A histidine in a loop between helices was the landmark of this site, with a phenylalanine beside it and leucines and lysines on the helices nearby. The target was a protein highly similar to COMM domain-containing protein 9, and the binder was a 76-residue helical minibinder.

Target sequence: MAALTAEHFAALQSLLKASSKDVVRQLCQESFSSSALGLKKLLDVTCSSLSVTQEEAEELLQALHRLTRLVAFRDLSSAEAILALFPENFHQNLKNLLTKVILEHVSTWRTEAQANQSEYQ

Starting binder: MSEEEREQLKQLRIFLGSLKEFRELAKRLSDEELDRIIRAVVEARSGELVGEDAQFHLIGKLADEVIARIKARLGQ

Here is the predicted structure of the unmutated complex.
């Protein structure tokens, strides 16, 4: 699975507009599913929760999907390994929150990704 | 400026750098002018930057204020 681009990391920082850490957790969890990612409902919730445009929400959700899938695909299981994915020029508290959320779910995501390997292609 | 304020300044600059509008506007000012504007915005709100949750609520407002000040200096 290909690494994230600088544009992906820039898009992720829209999460700083969230009213709470729970919004960040919800979006991170929901963006992992390929079927949920395509739903208008998730896009609309993202726009309203972050007060961003539809285009910005699409960029964010794709970046989150890519990030969470990359962690599951590469079998990363430590905070250090996940933190190393981020560039140095990335908001520190957001990086820490995302790493924590990802670690909380990575085992579940890995199992789900393996079960749906053919769909992902 | 306190160590905490310096860290908050660094994080604001990182967030601003992620914004396409800021990057375009910043090309039209010197690094010194940008630094003065960003510092002034952080210093004006230093008491409001306490805590992790404040960062998620306030950073967007700080960025909007920086952009507004740049536009005013450029006559926009």
């Amino acid at each position: 699975m290909a690494a994230l681009t600088a544009e992906h990391f820039a898009a992720l920082q829209s999460l700083l507009k969230a009213s709470s850490k729970d919004v960040v957790r919800q979006l991170c969890q929901e963006s992992f599913s390929s079927s949920a990612l395509g739903l208008k409902k998730l896009l609309d919730v993202t726009c309203s929760s972050l007060s961003v445009t539809q285009e910005e929400a699409e960029e964010l959700l794709q970046a989150l999907h890519r990030l969470t899938r990359l962690v599951a695909f590469r079998d990363l299981s430590s905070a250090e390994a996940i933190l190393a994915l981020f560039p140095e020029n990335f908001h520190q508290n957001l990086k820490n929150l995302l790493t924590k959320v990802i670690l909380e779910h990575v085992s579940t995501w890995r199992t789900e990704a393996q079960a749906n390997q053919s769909e992902y292609q | 400026m306190s160590e905490e304020e310096r860290e908050q300044l660094k994080q604001l600059r990182i967030f601003l750098g992620s914004l396409k509008e800021f990057r375009e506007l910043a090309k039209r000012l010197s690094d010194e002018e940008l630094d003065r504007i960003i510092r002034a915005v952080v210093e004006a709100r230093s008491g409001e930057l306490v805590g992790e949750d404040a960062q998620f609520h306030l950073i967007g407002k700080l960025a909007d204020e920086v952009i507004a000040r740049i536009k005013a200096r450029l006559g926009q």

All structures and binding outcomes here were estimated by computation, and none was measured. Each step altered the baseline, meaning the best design up to then. Substitutions always refer to the binder.

The first step was Q55T, and with it applied, predicted binding was enhanced. In binder helix 4, Gln55 had hydrogen-bonded to the target's Asn93, and threonine did the same. The shorter side chain may have had less flexibility to lose, though the contacts showed no clear cause. Q55T entered the baseline.

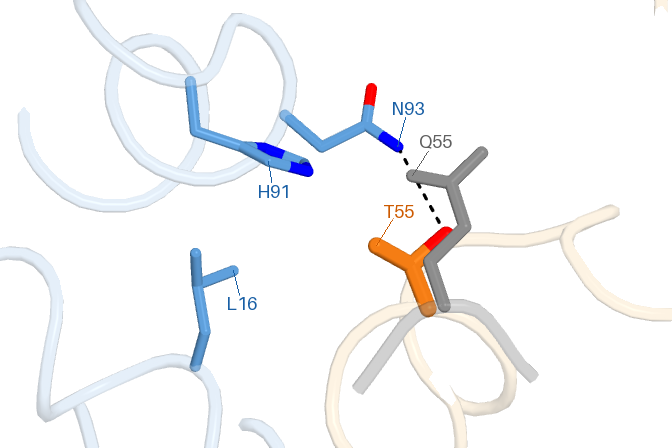
Q55T near the target's Leu16, His91 and Asn93, with the old side chain gray, the new one orange and target residues blue. Here and below, any dashes link polar atoms that lie close in one sampled model; the description keeps to bonds found in a majority of the models.

Taken together, F15Y and K20Y appeared to disfavor binding strongly in the prediction. Phe15, in binder helix 1, had rested against the target's Gln13, Leu16 and Lys17, while Lys20 in helix 2 formed a salt bridge with the target's Glu59. The variant had no reliable placement, and either tyrosine could have been responsible. The baseline stayed.

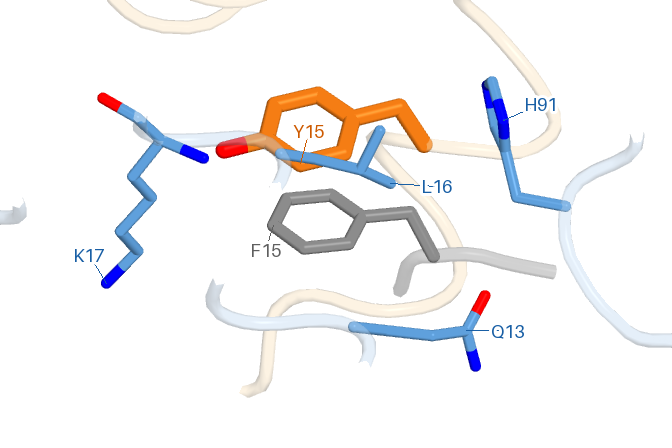
F15Y beside the target's Gln13, Leu16, Lys17 and His91.

With F15V, S18G and E52V in place, the modelled engagement was far worse than the baseline's. No dependable complex emerged, and all three were dropped. They had removed the Phe15 ring, the Ser18 side chain lying against the target's Ala10 and Gln13, and the Glu52 charge paired with the target's Lys21. Their shares of the damage could not be separated.

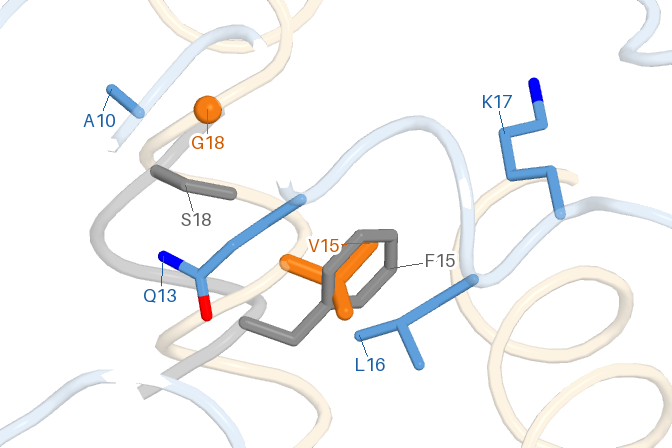
F15V and S18G with the target's Ala10, Gln13, Leu16 and Lys17.

Engineering in F15Y alone made the binder a far looser predicted partner, again without a trustworthy pose. One added hydroxyl was therefore enough, with no change at Lys20. Presumably the surface around the target's Leu16 suited a plain hydrophobic ring better than one with a polar tip. Phe15 stayed.

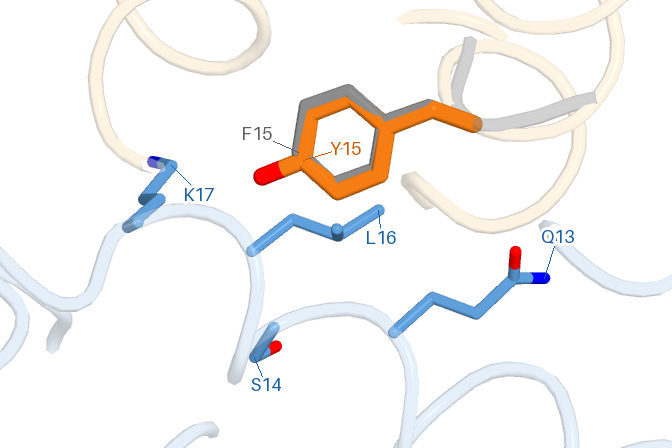
F15Y among the target's Gln13, Ser14, Leu16 and Lys17.

Introduced next, I14Y was a large setback for predicted binding. Ile14, in binder helix 1, had nestled against Asn89 and Phe90 in the target's loop. The variant could not be placed with confidence, perhaps because the loop accommodated a compact branched side chain but not a long ring. It was discarded.

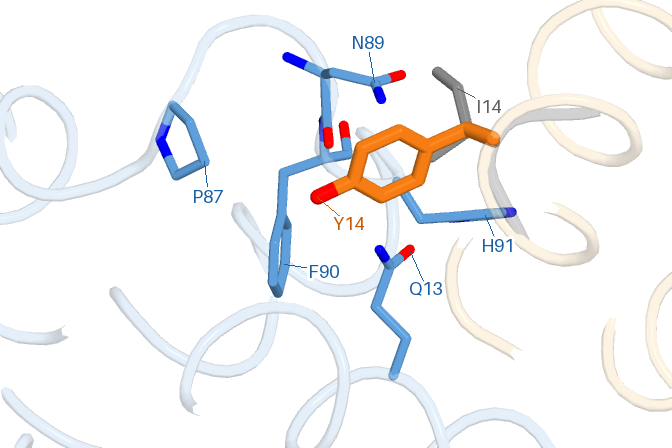
I14Y laid onto the earlier design's pose, with the target's Gln13, Pro87, Asn89, Phe90 and His91.

The H57A and I59T variant was a keeper, predicted to bind better. Both sat in binder helix 4. His57 had only grazed the target's Ala18, and alanine similarly grazed Ser19, while Thr59 kept the isoleucine's contact with the target's Leu16. Elsewhere, the binder's Gln11 gained packing against the target's Gln92, and its Lys20 lost the salt bridge. Neither substitution could be credited alone, and both joined the baseline.

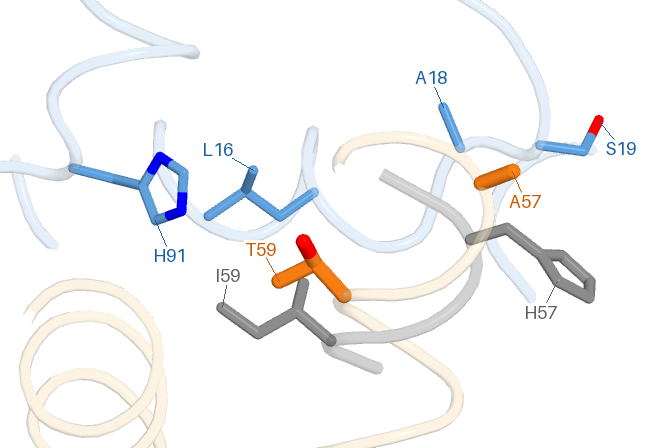
I59T and H57A near the target's Leu16, Ala18, Ser19 and His91.

With F15Y applied to this new baseline, predicted binding was reduced, though less severely than before. Tyrosine still met the target's Gln13 and Leu16 but lost Lys17, which suggested that the hydroxyl disturbed how the ring sat. A new hydrogen bond from the binder's Thr59 to the target's His91 did not make up the difference, so phenylalanine remained.

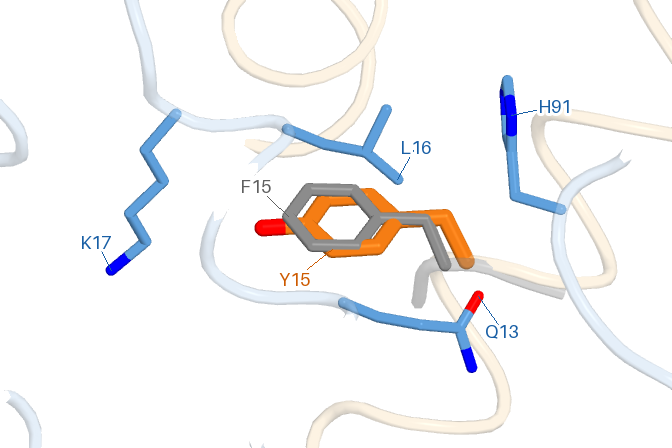
F15Y with the target's Gln13, Leu16, Lys17 and His91.

Taken on its own, L58V appeared binding-neutral in the model. Neither side chain at this helix 4 position made lasting contact with the target, which probably explained the tolerance. The binder's Phe56 picked up the target's Ser20 to no evident benefit, and the baseline was unchanged.

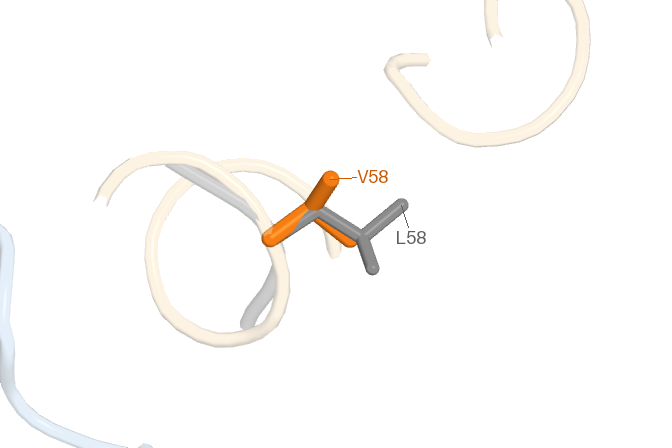
L58V, with no target residue close enough to be drawn.

With E52P in place, the target was predicted to be engaged worse than by the baseline. Glu52, in binder helix 4, gave up its salt bridge to the target's Lys21, and proline merely brushed the target's Asn93. Losing the negative charge was a plausible cause, and glutamate was retained.

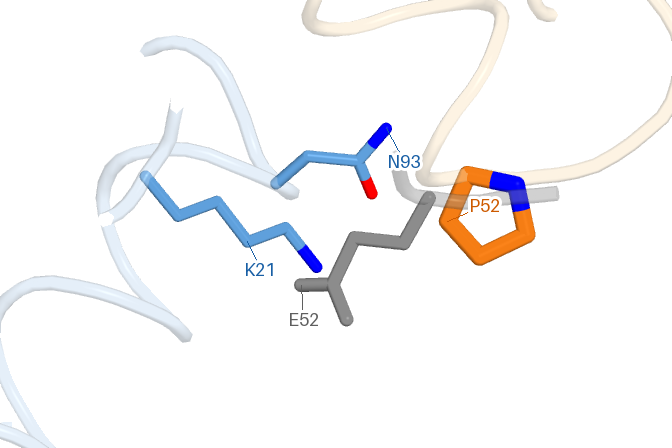
E52P near the target's Lys21 and Asn93.

Engineering in E52R gave a far looser predicted partner, with no credible binding pose. Arginine would have put a positive charge where glutamate had paired with the target's Lys21. Repulsion on top of a lost salt bridge could explain why it fared worse than proline. It too was dropped.

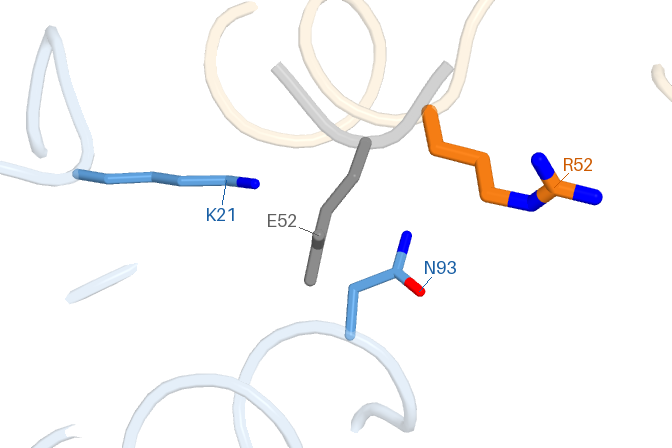
E52R near the target's Lys21 and Asn93.

Introduced together, Q11F, I14F and F56Y were a major predicted setback. The binder's Gln11 had lain against the target's His91 and hydrogen-bonded to the Gln92 backbone, which a phenylalanine side chain cannot do. Ile14 had fitted against the same loop, and Phe56 had covered the target's Leu16, Lys21, Val24, Leu94 and Leu97. Without a convincing complex, no single culprit could be identified, and none was kept.

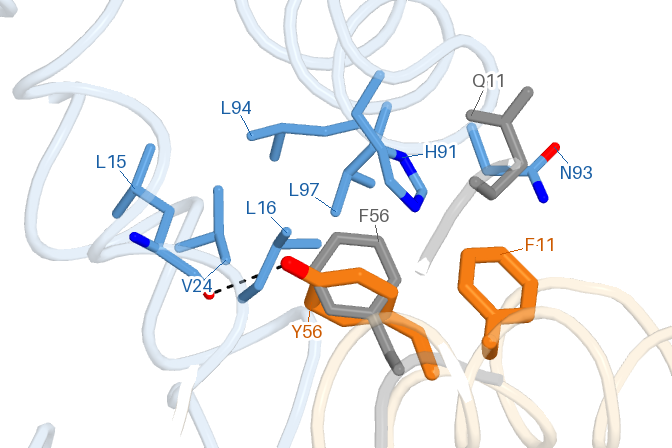
F56Y and Q11F with the target's Leu15, Leu16, Val24, His91, Asn93, Leu94 and Leu97.

The L19Q, G47E and T55Q variant was a keeper, with better predicted binding. In a binder loop, Leu19 had hardly reached the target's Lys17, whereas glutamine hydrogen-bonded to it. Position 47, in helix 3, stayed clear of the target. Thr55 by then only packed against the target's Asn93, and the returning glutamine restored a hydrogen bond. The polar contacts may have helped, but no substitution was isolated. All three entered the baseline.

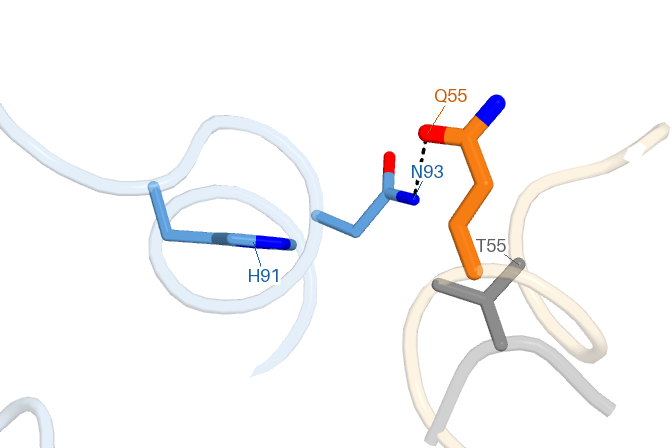
T55Q beside the target's His91 and Asn93.

With I14K, K20Y and E52M applied, predicted binding was sharply reduced, and the variant was set aside without a reliable pose. It brought a charge to the binder position facing the target's Phe90, removed the Lys20 salt bridge to the target's Glu59, which had reappeared, and replaced Glu52, now resting on the target's Asn93. Any of these could have hurt.

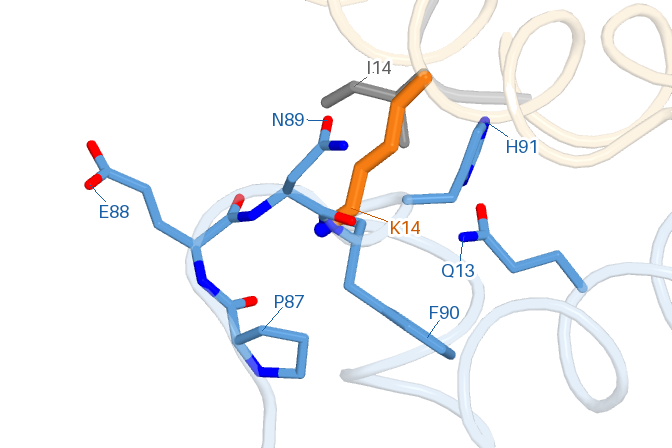
I14K laid onto the earlier design's pose, with the target's Gln13, Pro87, Glu88, Asn89, Phe90 and His91.

Taken together, Q11V, F15I and E52A appeared strongly unfavorable in the model, which found no dependable placement. Valine could not supply Gln11's hydrogen bond, isoleucine lacked Phe15's flat face, and alanine offered the target's Asn93 less surface. These were possible causes only, and the baseline held.

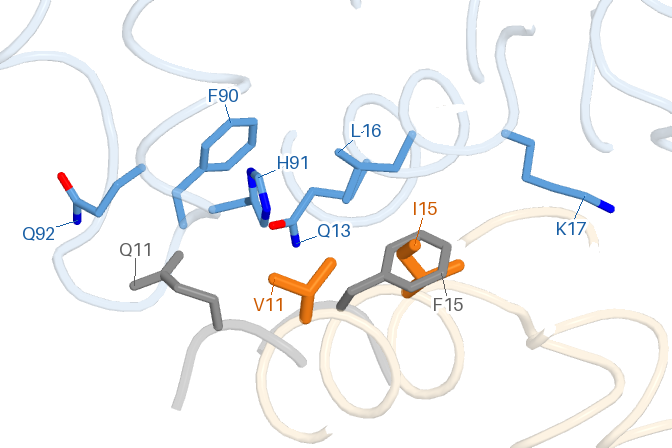
F15I and Q11V with the target's Gln13, Leu16, Lys17, Phe90, His91 and Gln92.

With Q11K, I14S and G60F in place, predicted engagement was far worse than the baseline's. The first two changed both binder residues gripping the target's His91 loop, and the third added a ring where glycine had skimmed the target's Leu16. Lost packing or crowding might have contributed, but the pose was too uncertain to tell. None was carried forward.

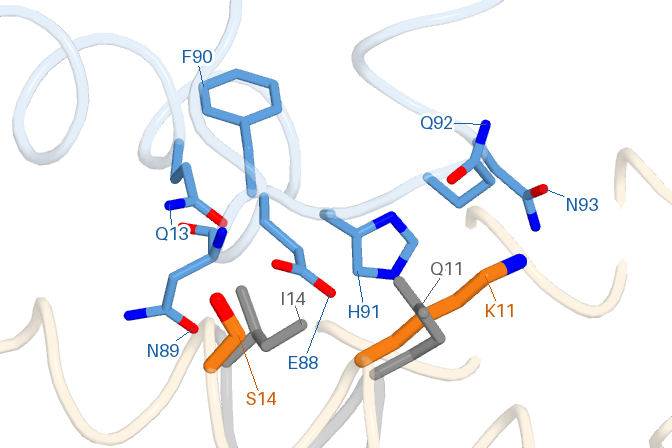
I14S and Q11K laid onto the earlier design's pose, with the target's Gln13, Glu88, Asn89, Phe90, His91, Gln92 and Asn93.

Engineering in F56L made the binder a far tighter predicted partner. In helix 4, Phe56 had spanned the target's Leu16, Lys21, Val24 and Leu97, whereas leucine settled against Asn93, Leu94 and Leu97. The binder's Gln55 also traded its hydrogen bond to Asn93 for packing. The smaller hydrophobic side chain probably seated better against this leucine patch than the rigid ring had. F56L joined the baseline.

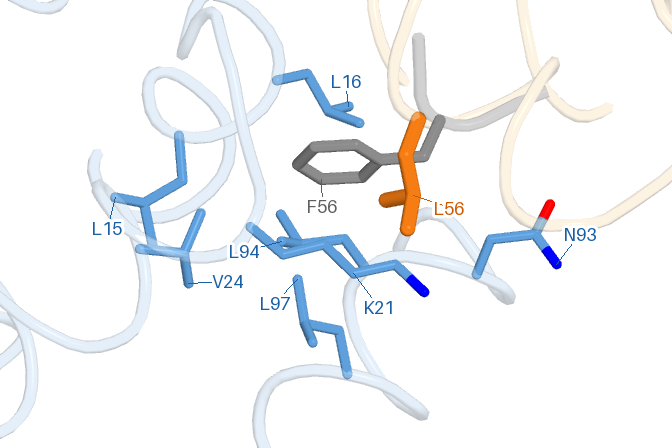
F56L with the target's Leu15, Leu16, Lys21, Val24, Asn93, Leu94 and Leu97.

Introduced together, K10L, I14M and Q19R were a severe predicted setback and were dropped. The binder's Lys10 had been only marginally in touch with the target's Glu88. Methionine replaced the branched Ile14, and arginine put a positive charge near the target's Lys17, where Gln19 had hydrogen-bonded. With no believable pose, the cause stayed unresolved.

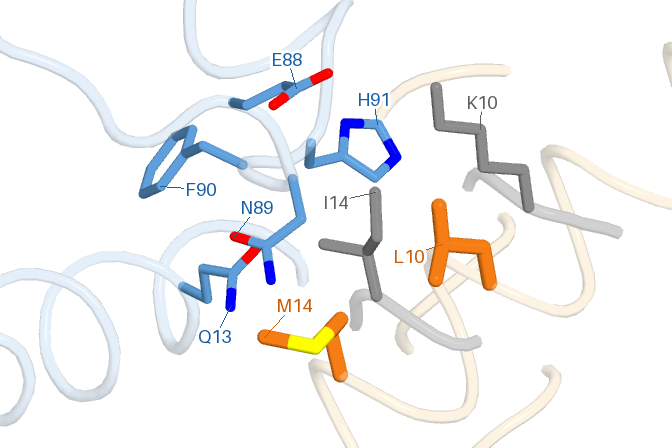
I14M and K10L near the target's Gln13, Glu88, Asn89, Phe90 and His91.

The best design overall carried L19Q, G47E, F56L, H57A and I59T, with position 55 back at glutamine. Its modelled interface was confident, and its predicted binding was far better than the starting binder's.

Final binder: MSEEEREQLKQLRIFLGSQKEFRELAKRLSDEELDRIIRAVVEARSEELVGEDAQLALTGKLADEVIARIKARLGQ

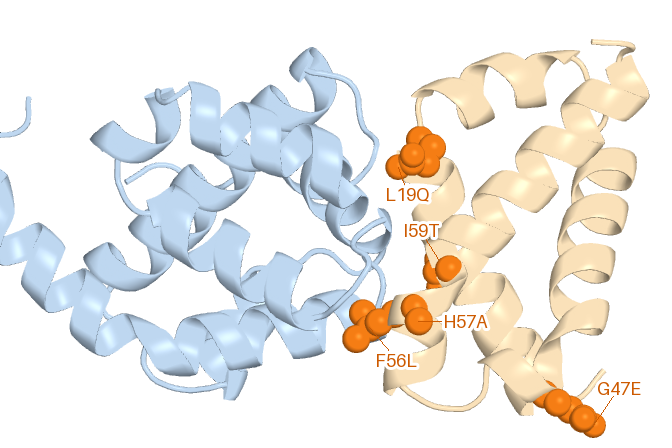
The final complex, with the target pale blue, the binder pale orange and side chains that differ from the start as orange spheres.

The predictions favored a binder with Phe15 against the target's Gln13, Leu16 and Lys17, compact Ile14 against Asn89 and Phe90, and leucine rather than phenylalanine at 56 against Leu94 and Leu97. Glu52 was also preferred, although in the final model it rested on the target's Asn93 while the binder's Asp53 paired with Lys21, so acidic residues seemed to suit that edge.

The supporting contacts were less well isolated. The binder's Gln11 hydrogen-bonded to the target's Gln92 backbone, Gln19 to Lys17 and Thr59 to His91, while Lys20 paired with Glu59, Ser18 lay on Ala10 and Gln13, and Gln55 lay on Asn93. The clearest things to avoid in the binder, according to the predictions, were tyrosine at 14 or 15 and proline or arginine at 52.